The target is a Thiamine S protein from the Methanomicrobiaceae, or possibly one domain of it. The site is a patch of helices and loops where aromatic side chains lie among charged ones, and our binder is a 113-residue nanobody.

Target sequence: MRIKIKFYARFQEYFGSEIIKEIDNNSTDTLKSIAKSVTEDNPEGQAFIFDDAGNFYDYVILMKNGERIYSDDADEISAEDGDEIRIFPPVSGG

Starting nanobody: EVQLVESGGGVVQPGGSLRLSCVASRISRVTIVMAWYRQTPGNQRDWLATITLKGSTSYADSVKGRFTVSRDNAKNTVYLQMNSLRPEDTALYYCRDLIHGYWGQGTLVTVSS

Predicted starting complex, target first:
Amino acid sequence: MRIKIKFYARFQEYFGSEIIKEIDNNSTDTLKSIAKSVTEDNPEGQAFIFDDAGNFYDYVILMKNGERIYSDDADEISAEDGDEIRIFPPVSGG
Amino acid sequence: EVQLVESGGGVVQPGGSLRLSCVASRISRVTIVMAWYRQTPGNQRDWLATITLKGSTSYADSVKGRFTVSRDNAKNTVYLQMNSLRPEDTALYYCRDLIHGYWGQGTLVTVSS
């Protein structure tokens, strides 16, 4: 299956605007496990998204196919072929 | 806008300890996510540690177990406790506001006998 991961704002400094990830069609990868996989080669950028325990920080905004996904749910939602996952830092007030 | 000022650098012997501070001012809110970096002449800044407003942390492998990042939200200050210092830790140390991309001016740490 083919998954598109899009990064926004300062996350783009570390990962670019888009990564295409191909995974096994029989995979049980979650949104969290996929995001960890595509960010693992950049530890600095990964530390901006995930804590040392491997959880998304509360300020990270996730969307799957246009719907907001909360960080607590990201490790329970399986990826599907053609999914688009968007990852944003918080909108800053300043 | 936000002003970041590092302090606490100095000369220390190998095996010693040092605590750096990074004070954020000119801001009405406490910083959301801050990181420490270091730089040697002619090289890029290397990421060391990240800390969020709620105290979640991440560390580069090279300093994990020796360095600890912490914060005091009442003072809008982030700290880097450096233990078991080695000559290769000699560098200019910076803090950064990761949301806004602002850098401090740096504080020099020299580890030598």
């Amino acid at each position: 299956m083919r998954i598109k991961i899009k990064f926004y704002a300062r996350f783009q400094e570390y990962f670019g605007s888009e990564i295409i990830k191909e995974i096994d069609n029989n995979s049980t990868d979650t949104l969290k496990s996929i995001a960890k996989s595509v960010t693992e080669d950049n530890p600095e950028g990964q530390a901006f998204i995930f804590d040392d325990a491997g959880n998304f920080y509360d300020y990270v905004i996730l969307m799957k196919n246009g719907e907001r996904i909360y960080s607590d749910d990201a490790d329970e939602i399986s990826a599907e072929d053609g999914d688009e996952i968007r990852i944003f830092p918080p909108v800053s007030g300043g | 806008e936000v002003q970041l000022v590092e302090s606490g650098g100095g000369v220390v012997q190998p095996g010693g300890s040092l605590r750096l501070s990074c004070v954020a001012s000119r801001i009405s809110r406490v910083t959301i996510v801050m990181a420490w970096y270091r730089q040697t002449p002619g090289n890029q800044r290397d990421w060391l540690a990240t800390i969020t407003l709620k105290g979640s942390t991440s560390y580069a492998d090279s300093v994990k177990g020796r360095f600890t990042v912490s914060r005091d939200n009442a003072k809008n200050t982030v700290y880097l406790q450096m233990n078991s210092l080695r000559p290769e830790d000699t560098a200019l140390y910076y803090c950064r506001d990761l949301i806004h991309g602002y850098w401090g001016q740096g504080t020099l740490v020299t580890v030598s006998s």

Numbering runs sequentially along each chain, with no antibody scheme. Each round alters the incumbent, the best nanobody so far. All the structures and binding outcomes we discuss come from computation, and none has been measured.

## Round 1: S56G/Y59R

We begin in CDR2, where the binder's S56 rests against target Y57 and the binder's Y59 grazes target D52. With S56G/Y59R, the design ranks about level, so the incumbent stays. The arginine makes a salt bridge and a backbone hydrogen bond with target D52, while glycine loses most of the tyrosine contact. Gains and losses may cancel, or neither may matter much.

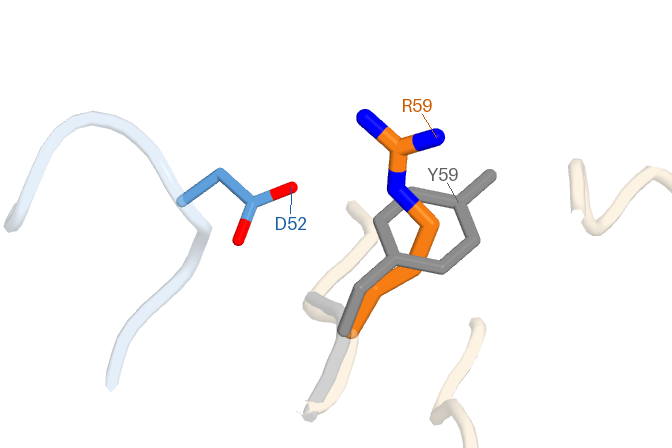
Y59R beside target D52, with the old side chain in gray, the new one in orange and the target in blue. Here and below, any dashes link polar atoms that lie close in one sampled model; the text goes by what most predictions agree on, which may be fewer bonds.

## Round 2: L98K

In CDR3, L98 lies against target F48, and L98K puts a positive charge there. The variant is predicted to bind far worse. No reliable pose emerges, but a likely cause is the cost of burying a charge against a hydrophobic ring.

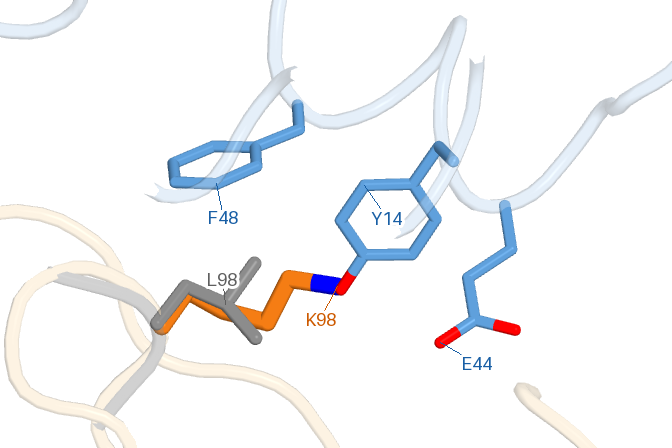
L98K laid onto the incumbent's pose, with target Y14, E44 and F48.

## Round 3: S58W

Back in CDR2, S58 touches target A47 and hydrogen-bonds to target Y57. What happens with S58W? It is expected to hurt badly, and the complex cannot be modelled with confidence. Tryptophan removes the hydroxyl and probably needs more room than this spot offers.

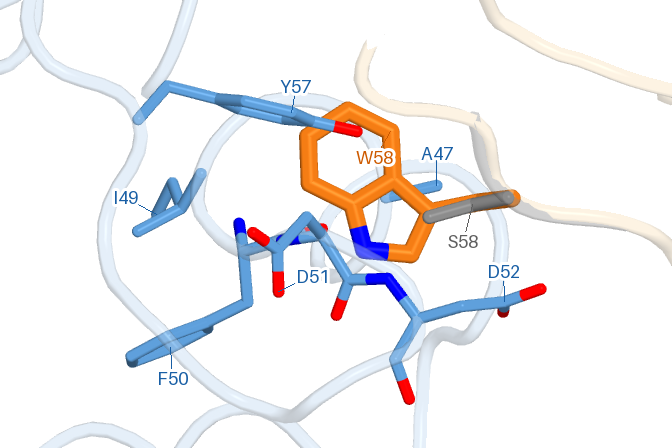
S58W laid onto the incumbent's pose, with target A47, I49, F50, D51, D52 and Y57.

## Round 4: S58Y

S58Y replaces the same serine, beside target A47 and Y57, with a ring that carries its own hydroxyl. This ranks far lower, again without a dependable pose. The hydroxyl sits much farther from the backbone, and bulk is the simplest explanation for both aromatic results.

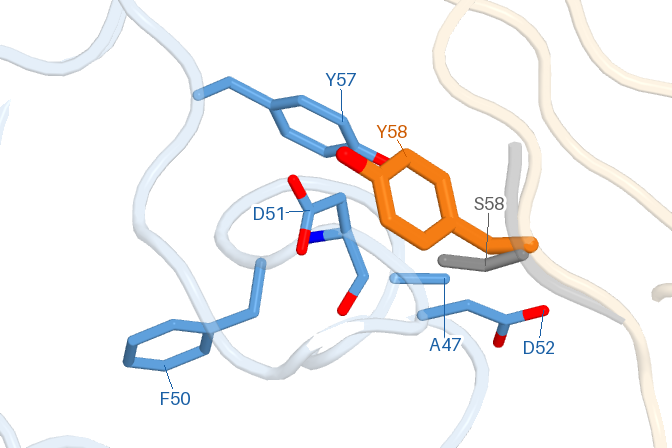
S58Y laid onto the incumbent's pose, with target A47, F50, D51, D52 and Y57.

## Round 5: H100D

H100 in CDR3 has a backbone hydrogen bond to target R10 and another hydrogen bond to target S92. H100D, which introduces an acid, is predicted to be tolerated, without displacing the incumbent. Both bonds survive, which may be why so little changes.

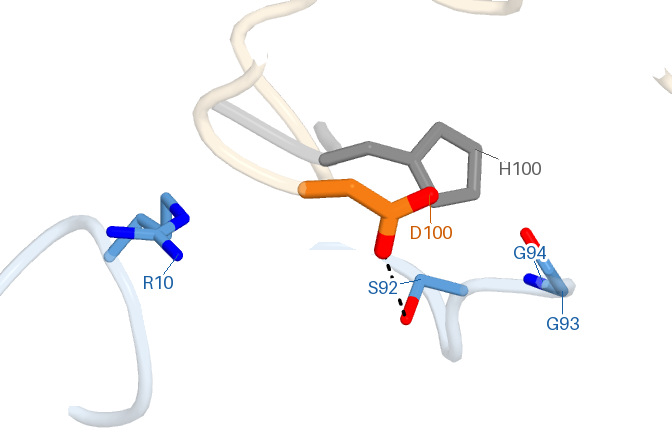
H100D with target R10, S92, G93 and G94.

## Round 6: G101E

Next door, G101 just brushes target R10, and G101E offers that arginine an opposite charge. The design is predicted to bind worse. The salt bridge does form, but the glutamate also approaches target E13, and binder R96 trades its bridge with E13 for one with target E44. Repulsion and rearrangement plausibly outweigh the new pairing.

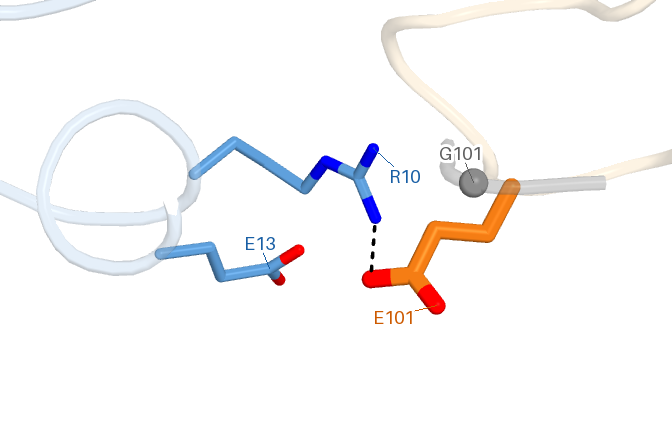
G101E with target R10 and E13.

## Round 7: S56N

S56N puts a somewhat larger polar group where the CDR2 serine meets target Y57. The ranking is essentially unchanged, and we keep serine. Asparagine leans on the same ring, apparently adding nothing of consequence.

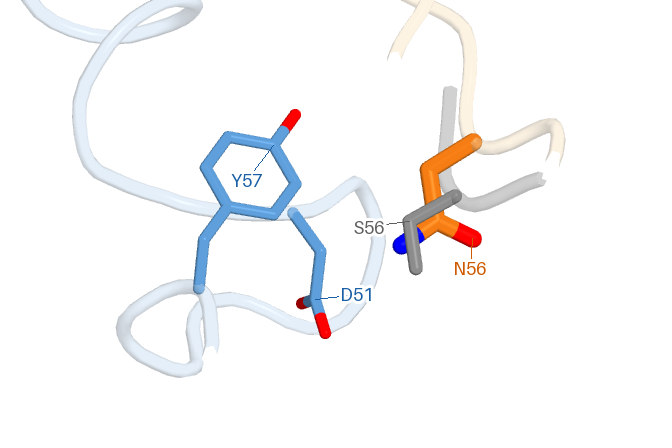
S56N with target D51 and Y57.

## Round 8: T52S

T52 in CDR2 sits against two target tyrosines, Y57 and Y59. T52S removes a single methyl group. The variant is predicted to bind far better and becomes the incumbent.

Serine keeps both tyrosine contacts. Nearby, binder S56 now reaches target D51 and binder S58 gains a backbone hydrogen bond to target Y57, although binder H100 loses its bond to target S92. Shedding the branch may let CDR2 settle more closely onto the surface.

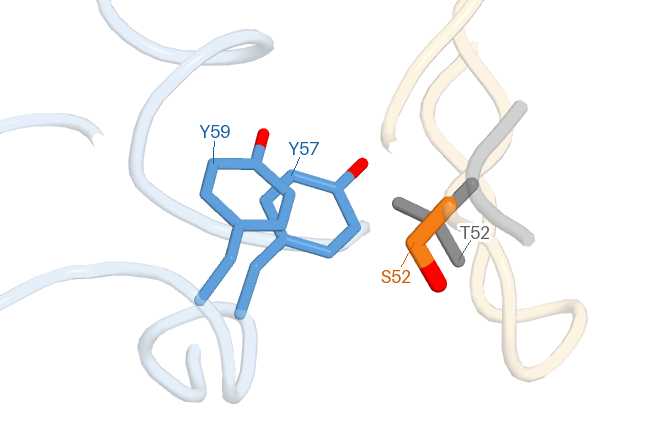
T52S with target Y57 and Y59.

## Round 9: R29N/T50M

R29N/T50M changes a CDR1 arginine with no lasting target contact and a CDR2 threonine that rests on target A47. The pair ranks lower. Asparagine only skims target G93, while methionine spreads across target E44, A47 and F48. Meanwhile, binder W47 loses target P43, and binder R96 loses its salt bridge to target E13. The longer side chain may disturb its neighbours, though we cannot separate the two substitutions.

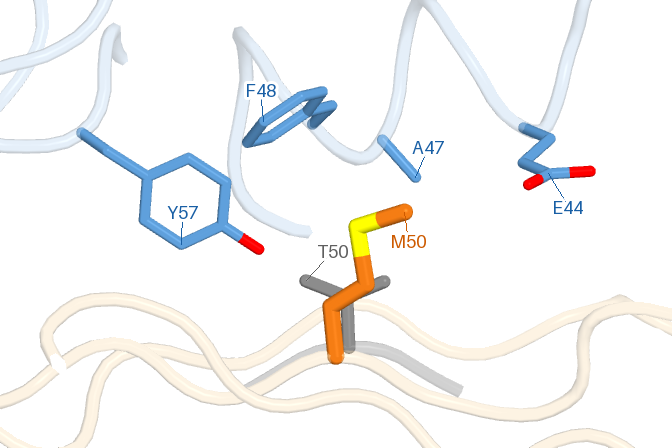
T50M with target E44, A47, F48 and Y57.

## Round 10: T50S

T50S trims a methyl group from that same threonine on target A47. This is predicted to be very damaging. Serine hardly reaches target A47 or Y57, and binder W47 and R96 lose the same contacts as in the previous round. The methyl here seems to fill useful space, so the same chemical change has opposite effects at binder positions 50 and 52.

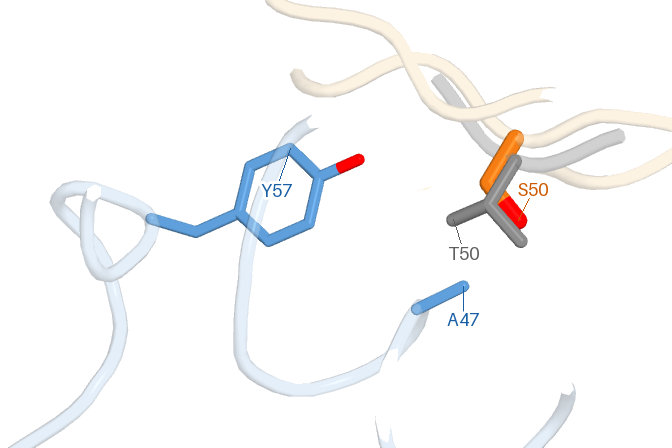
T50S with target A47 and Y57.

## Round 11: L98E/G101W

In CDR3, L98E/G101W places an acid where leucine meets target F48, and a large ring where glycine grazes target R10. The design ranks far lower, with no trustworthy pose to inspect. A charge at position 98 is a natural suspect after the lysine result, but tryptophan could also contribute.

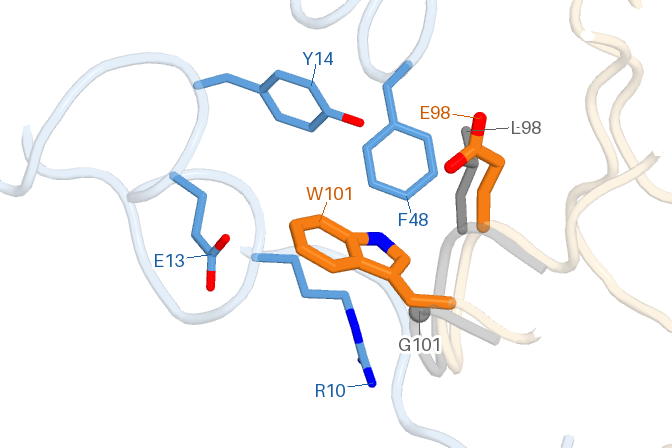
L98E/G101W with target R10, E13, Y14 and F48.

## Round 12: H100S

In the current incumbent, H100 makes only glancing contact with target R10, S92, G93 and G94. H100S is expected to help, and we carry it forward alongside T52S. The backbone hydrogen bond to target R10 returns, while binder S58 gives up its backbone bond to target Y57. A small neutral residue may let CDR3 approach more easily. Aspartate brought no gain earlier, but that design already had the bond to R10.

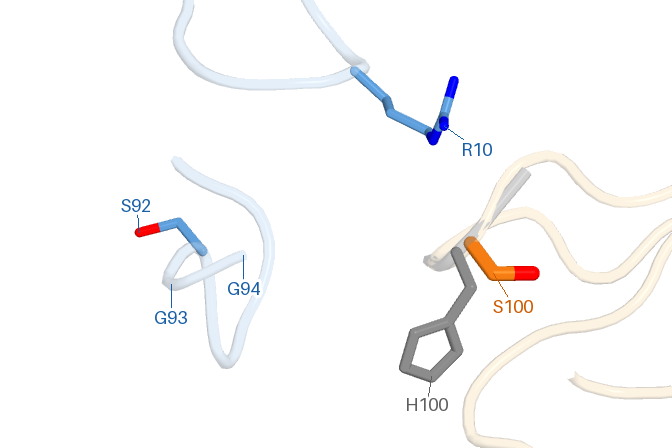
H100S with target R10, S92, G93 and G94.

## Round 13: S58A/L98F

S58A/L98F removes the hydroxyl from the CDR2 serine on target A47 and swaps the CDR3 leucine on target F48 for an aromatic ring. The combination is predicted to be advantageous and becomes the incumbent.

Alanine nestles against target A47 and D51. Phenylalanine touches target R10, F11, Y14 and F48, with a backbone hydrogen bond to R10. Binder A35 and T50 also gain contact with target F48, and framework K64 forms a salt bridge to target D52, though binder W47, T50 and I99 each lose a contact. Better nonpolar packing is a reasonable explanation, but the credit belongs to the pair.

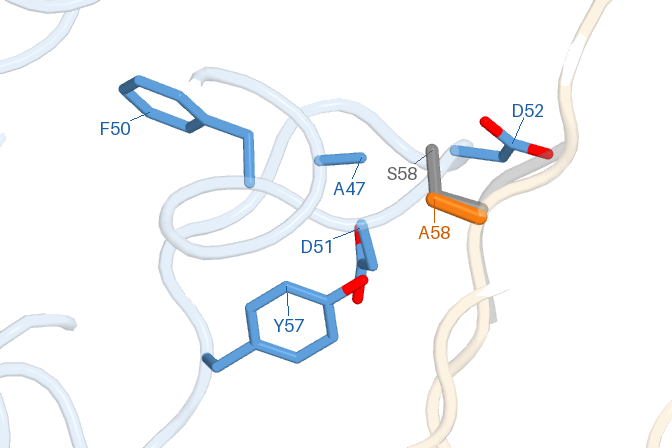
S58A with target A47, F50, D51, D52 and Y57.

## Round 14: F98M

F98M exchanges that ring, set among target R10, F11, Y14 and F48, for a flexible hydrophobic chain. It ranks about the same, so phenylalanine stays. Methionine retains the packing on target F48 and the backbone bond to target R10, suggesting that the ring's wider contacts are dispensable.

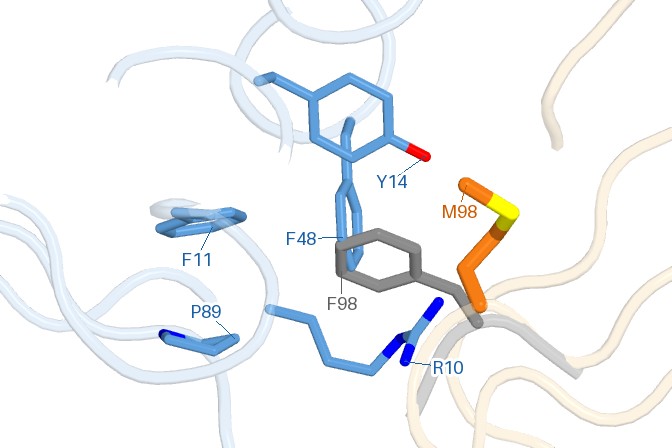
F98M with target R10, F11, Y14, F48 and P89.

## Round 15: S56P

Binder S56 now lies against target D51 and Y57, and S56P constrains its backbone. Proline is predicted to be tolerated, with no gain to carry forward. It keeps both contacts, so the serine hydroxyl appears unnecessary.

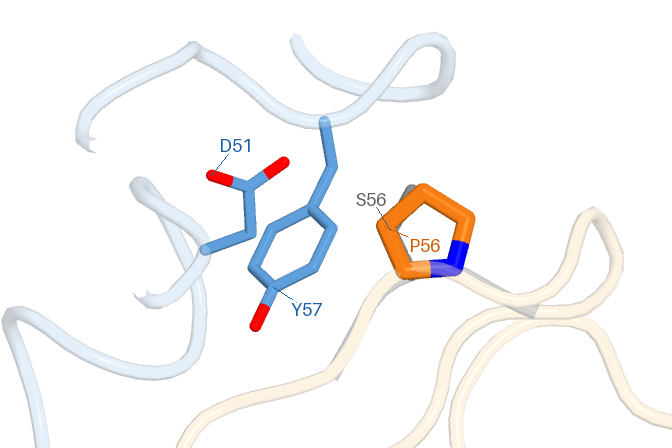
S56P with target D51 and Y57.

## Round 16: S52F

S52F brings an aromatic ring to the CDR2 position facing target Y57 and Y59. The variant is predicted to bind far worse. Phenylalanine touches both tyrosines and target D58, but binder I32, K54 and S56 lose their packing on target P90, D58 and Y57, respectively. The ring probably props the surfaces apart, consistent with serine outranking threonine here.

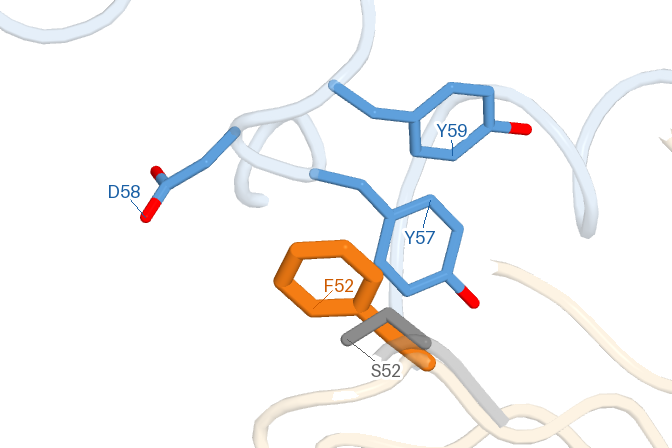
S52F with target Y57, D58 and Y59.

## Round 17: S56G

S56G, this time alone, removes the side chain resting on target D51 and Y57. Predicted binding is about the same, and the incumbent stands. Both contacts fade while binder W47 regains target P43, suggesting that little depends on this side chain.

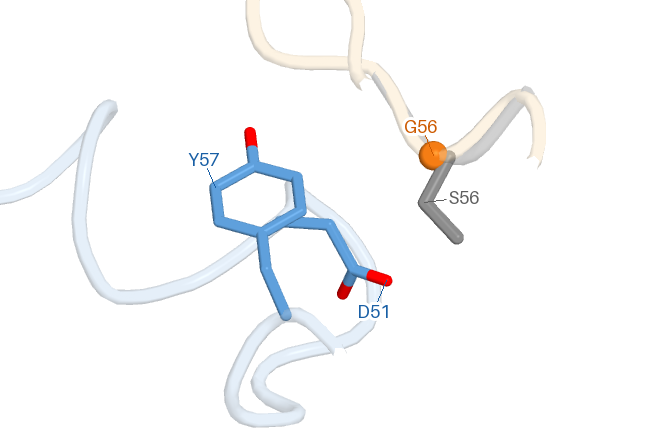
S56G with target D51 and Y57.

## What the predictions favor

The best design carries T52S/S58A/L98F/H100S. It ranks far higher than the start, and its interface is modelled with confidence.

Final nanobody: EVQLVESGGGVVQPGGSLRLSCVASRISRVTIVMAWYRQTPGNQRDWLATISLKGSTAYADSVKGRFTVSRDNAKNTVYLQMNSLRPEDTALYYCRDFISGYWGQGTLVTVSS

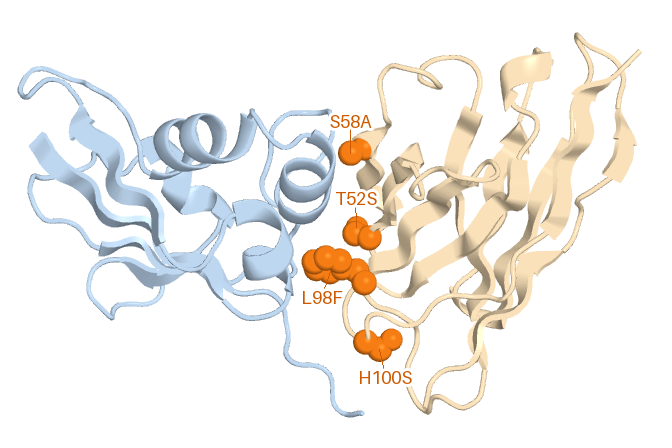
The final complex, with the target in pale blue, the binder in pale orange and the side chains that differ from the start as orange spheres.

The predictions favor a hydrophobic centre around target F48, with phenylalanine or methionine at binder position 98, supported by V33, A35 and T50. In CDR2, size appears decisive: serine at 52 against the target's tyrosines, a small residue such as alanine at 58, and threonine at 50. Position 56 is permissive, while serine is favored at 100, where a backbone bond reaches target R10.

Around this centre, the modelled interface pairs binder K54, K64 and R96 with target D58, D52 and E13, and binder Y37 hydrogen-bonds to target E44, although no round tests those positions directly. The predictions argue against a charge at binder position 98, aromatic bulk at 52 or 58, trimming 50 to serine, and a glutamate at 101 beside target E13.